# A nanobody against a bacterial isocitrate lyase/phosphoenolpyruvate mutase family protein

Target: MNANPFASAILSKPGLLRIPNAWDAASARRVVSAGAPLLATTSAGVSWSLGLSDGEALTATQAIQRTIEIRRVCPGTPLSVDIERGYSSSPSDVADLVDALVLAGVSSINIEDGHDTPAALASKIAAIRSRHDRSSLFINARTDVYLLGLAASGGRASEAISRALTYTDAGCDGLFVPGVTDAGEIEAIATSIAVPLNVMALPGLPGIKELEKLGVRRLTAGPGLAIAAYARCEELAGEFMSGNLNGLWAARVDFATMNA

Starting nanobody, numbered sequentially: QVQLVESGGGLVQAGGSLRLSCAASGSIFSINFSGWYRQAPGKERELVAAITSRGRIVYADSVKGRFTISRDNAKNTVYLQMNSLKPEDTAVYYCNFINRSGRGNSWDSNRYWGKGTPVTVSS

All structures here are computed, so every effect on binding is a prediction rather than a measurement.

## CDR2 and CDR3 side chains

What happens when the binder takes R to D at position 56 and Y to D at position 59? R56 packs against target G184 and A188 and hydrogen-bonds to G184's backbone, while Y59 grazes target S158. The mutant ranks far lower, with no reliable pose. Nearby target E185 and E187 may repel the added negative charge.

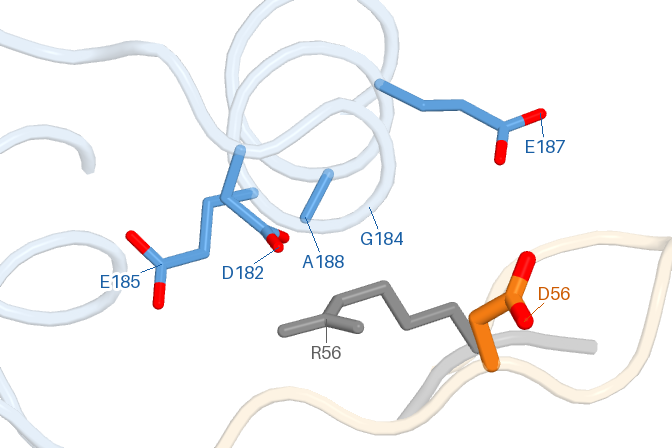
R to D at position 56 near target G184, E185 and E187, with old side chains gray, new ones orange and target residues blue. These views use one predicted model apiece and draw its polar contacts as dashes; the discussion ignores those that don't recur across predictions.

How about R to S at position 54, D to G at position 108 and R to F at position 111? R54 forms a salt bridge with target E187, D108 has no lasting contact, and R111 hydrogen-bonds to target S192's backbone. The set is predicted to be strongly deleterious. No convincing complex forms, possibly because the arginines' polar contacts are lost.

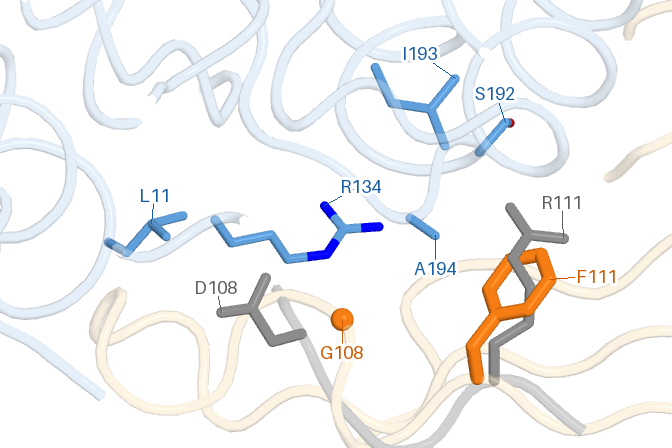
R to F at position 111 and D to G at position 108, with target S192, I193 and A194.

## Around target S192

What follows from F to S at position 33, R to L at position 100 and N to M at position 105? F33 rests on target S192, R100 skims target A190, T191 and I193, and N105 hydrogen-bonds to target L11's backbone. The modelled interface improves, and this mutant becomes the baseline. S33 adds a hydrogen bond to S192 and L100 packs on T191, while M105 only brushes L11. The new contacts plausibly outweigh the lost ones, though no single change can be credited.

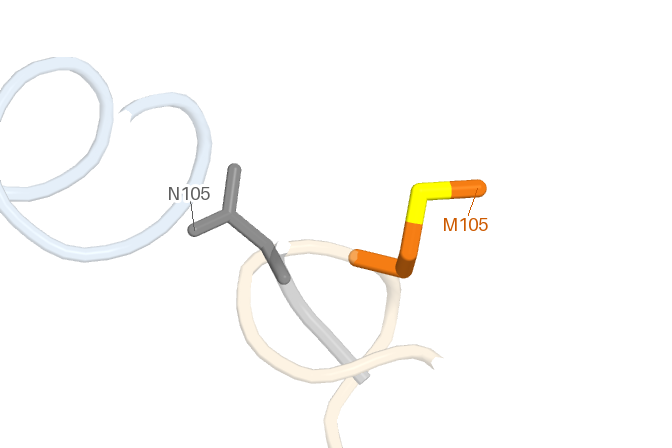
N to M at position 105, with no target residue close enough to draw.

How does the baseline respond to A to L at position 50, V to P at position 58 and R to V at position 111? A50 lightly touches target S192, V58 packs against target A157, S158 and I161, and R111 now leans on target A194. The mutant comes out far behind in the prediction, without a dependable pose. Leucine may crowd the interface, or proline may distort the binder's strand.

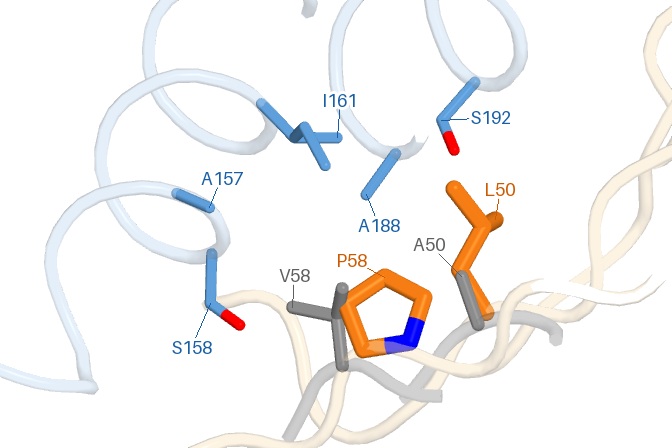
V to P at position 58 and A to L at position 50, near target S158, I161 and S192.

## Along CDR3

What does G to R at position 102 do? G102 has no steady target contact. The mutant ranks lower and is dropped. R102 finds no steady partner either, and binder I98 gains packing on target I193, so the contacts do not explain the decline.

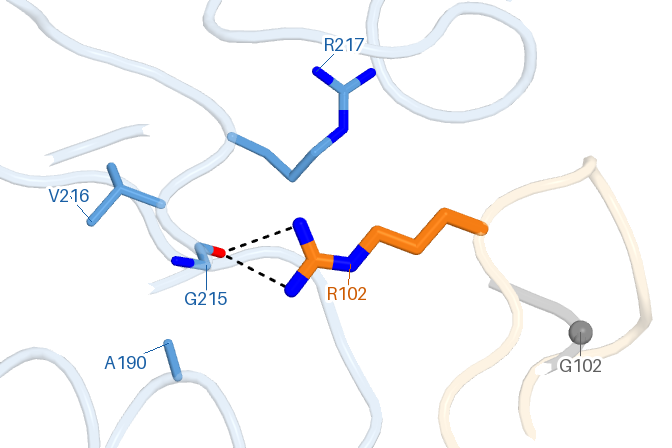
G to R at position 102, with target A190, V216 and R217.

And G to R at position 102 together with S to A at position 109? Neither original residue holds a target contact. The pair is predicted to be beneficial and is carried forward. A109 packs on target A194, binder M105 reaches target P14, and binder W107 forms a backbone hydrogen bond with target L11. Since the arginine alone ranks lower, alanine makes the difference here, probably by offering A194 a small nonpolar partner.

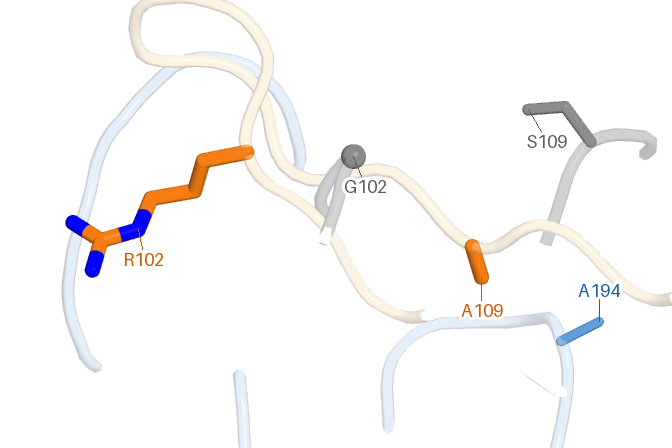
S to A at position 109 and G to R at position 102, with target A194.

## CDR1 and the middle of CDR3

What comes of S to F at position 33, S to E at position 34 and M to N at position 105? S33 hydrogen-bonds to target S192, S34 has no persistent contact, and M105 packs on target P14. The combination is expected to hurt badly, and its pose is uncertain. F33 and N105 both occur in the starting design, so suspicion falls on E34, whose charge may be buried.

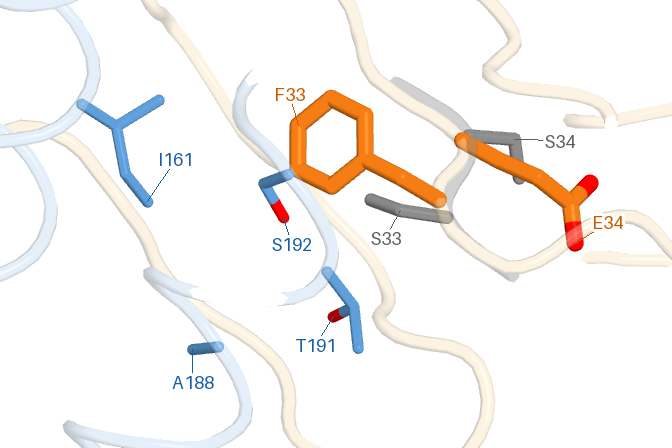
S to F at position 33 and S to E at position 34, with target A188, T191 and S192.

Where does M to G at position 105 lead, given that M105 lies against target P14? The mutant ranks higher and becomes the baseline. G105 merely grazes target L11 and S12, but binder R102 now hydrogen-bonds to target K13's backbone. Binder T52 also gains a hydrogen bond to target E187, while R54 loses its salt bridge. Glycine's flexibility may let the loop settle better.

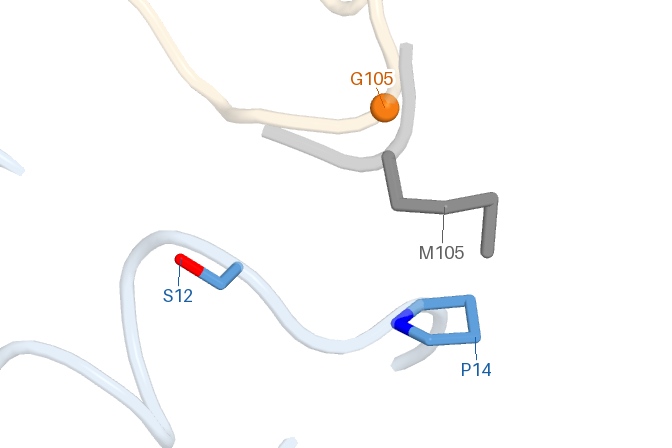
M to G at position 105, beside target S12 and P14.

What about S to R at position 106 with W to E at position 107? S106 skims target L11 and S12, while W107 covers target L11, V195, P196 and R217. The modelled interface deteriorates sharply. R106 packs on L11, and E107 keeps the backbone bond to L11 and forms a salt bridge with R217. That charge pair probably cannot replace the tryptophan's broad nonpolar packing.

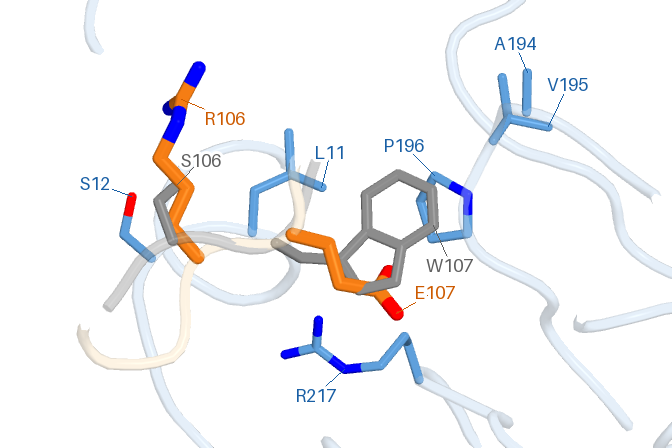
W to E at position 107 and S to R at position 106, with target L11, V195, P196 and R217.

## Facing the target helix from G184 to S192

How do S to N at position 33, V to F at position 58 and L to A at position 100 fare? S33 bonds to target S192, V58 now only brushes target A157, S158, I161 and A188, and L100 packs on target T191. The mutant ranks much lower and has no trustworthy pose. Lost packing at 100 or an altered fit at 33 or 58 could be responsible.

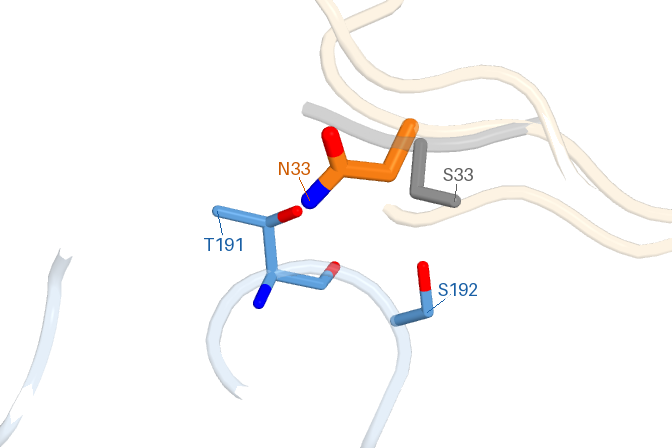
S to N at position 33, with target T191 and S192.

What is the effect of S to R at position 33, I to L at position 98 and S to T at position 106? S33 bonds to target S192, I98 packs on target S192 and I193, and S106 skims target L11 and S12. These changes are predicted to be highly deleterious, leaving the pose unresolved. Arginine, the least conservative of them, may fit poorly against the helix.

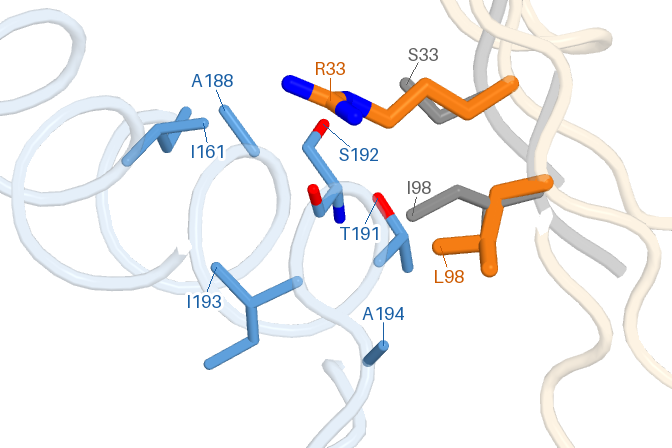
S to R at position 33 and I to L at position 98, with target T191, S192 and I193.

What results from R to K at position 56 and L to H at position 100? R56 rests on target G184, and L100 on target T191. The pair is expected to help and joins the baseline. Both contacts persist, H100 adds a hydrogen bond to target I193's backbone, and binder W107 gains packing on target A194. Histidine's ability to both pack and bond is a plausible reason, though lysine may contribute.

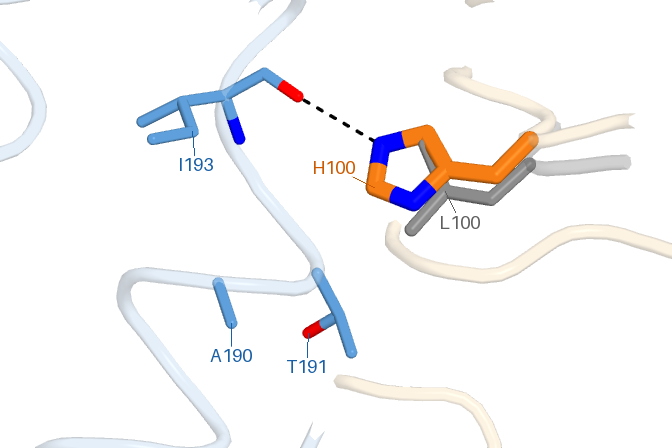
L to H at position 100, with target A190, T191 and I193.

What happens with R to S at position 54, I to L at position 98 and A to G at position 109? R54 packs on target E187, I98 on target S192, I193 and A194, and A109 on A194. The mutant comes out behind in the prediction. S54 hydrogen-bonds to E187 and L98 keeps the same partners, but G109 scarcely reaches A194, and binder T52 loses its bond to E187. Either loss could explain the decline.

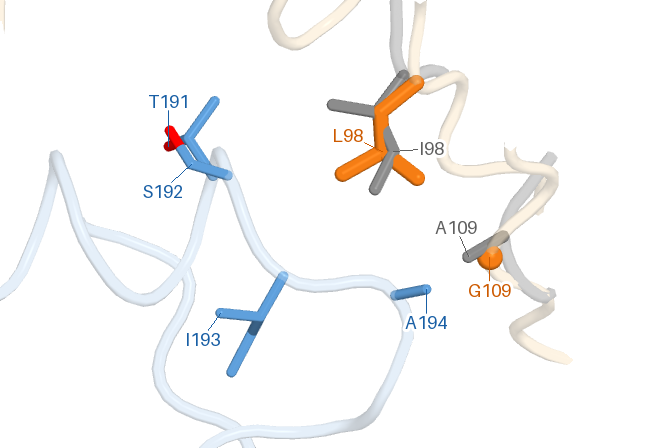
I to L at position 98 and A to G at position 109, with target S192, I193 and A194.

How do S to H at position 33 and H to M at position 100 compare with the baseline? S33 bonds to target S192, while H100 packs on target T191 and bonds to I193's backbone. The mutant ranks far lower, with no credible pose. Methionine cannot make histidine's hydrogen bond, and H33 may not reproduce serine's.

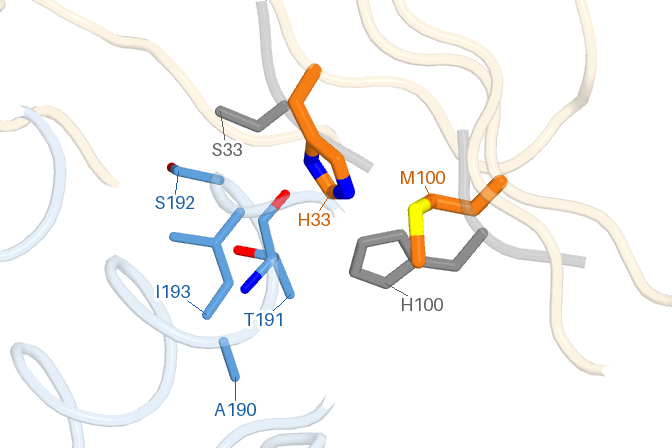
S to H at position 33 and H to M at position 100, with target T191, S192 and I193.

## What the target wants

The best design carries S33, K56, H100, R102, G105 and A109, and ranks far above the start, with a confidently predicted interface.

Final nanobody: QVQLVESGGGLVQAGGSLRLSCAASGSIFSINSSGWYRQAPGKERELVAAITSRGKIVYADSVKGRFTISRDNAKNTVYLQMNSLKPEDTAVYYCNFINHSRRGGSWDANRYWGKGTPVTVSS

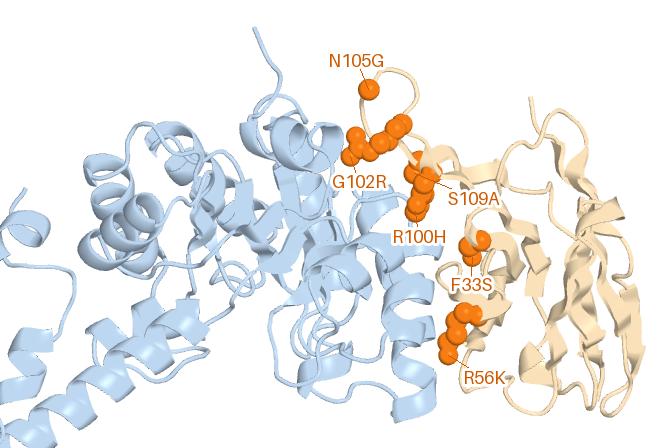
The final complex, with the target pale blue, the binder pale orange and changed side chains as orange spheres.

The predictions favor nonpolar packing on the target stretch from S192 to P196, supplied by binder I98, A109 and the large aromatic W107. Around it, they favor hydrogen bonds from a small S33 to target S192, T52 to target E187, and H100 and R111 to the target backbone. Flexible G105 suits the loop beside target L11, while R102 appears useful only in context. Binder Y37, R45 and W113 cover target L165, and L47 packs on target S158 and I161, though these positions are never varied.

The predictions also favor keeping R54 and K56 positive near the target's acidic E185 and E187. They argue against acids at binder positions 34, 56, 59 and 107, and against replacing S33, V58 or R111, although each of these warnings comes from changes made in combination.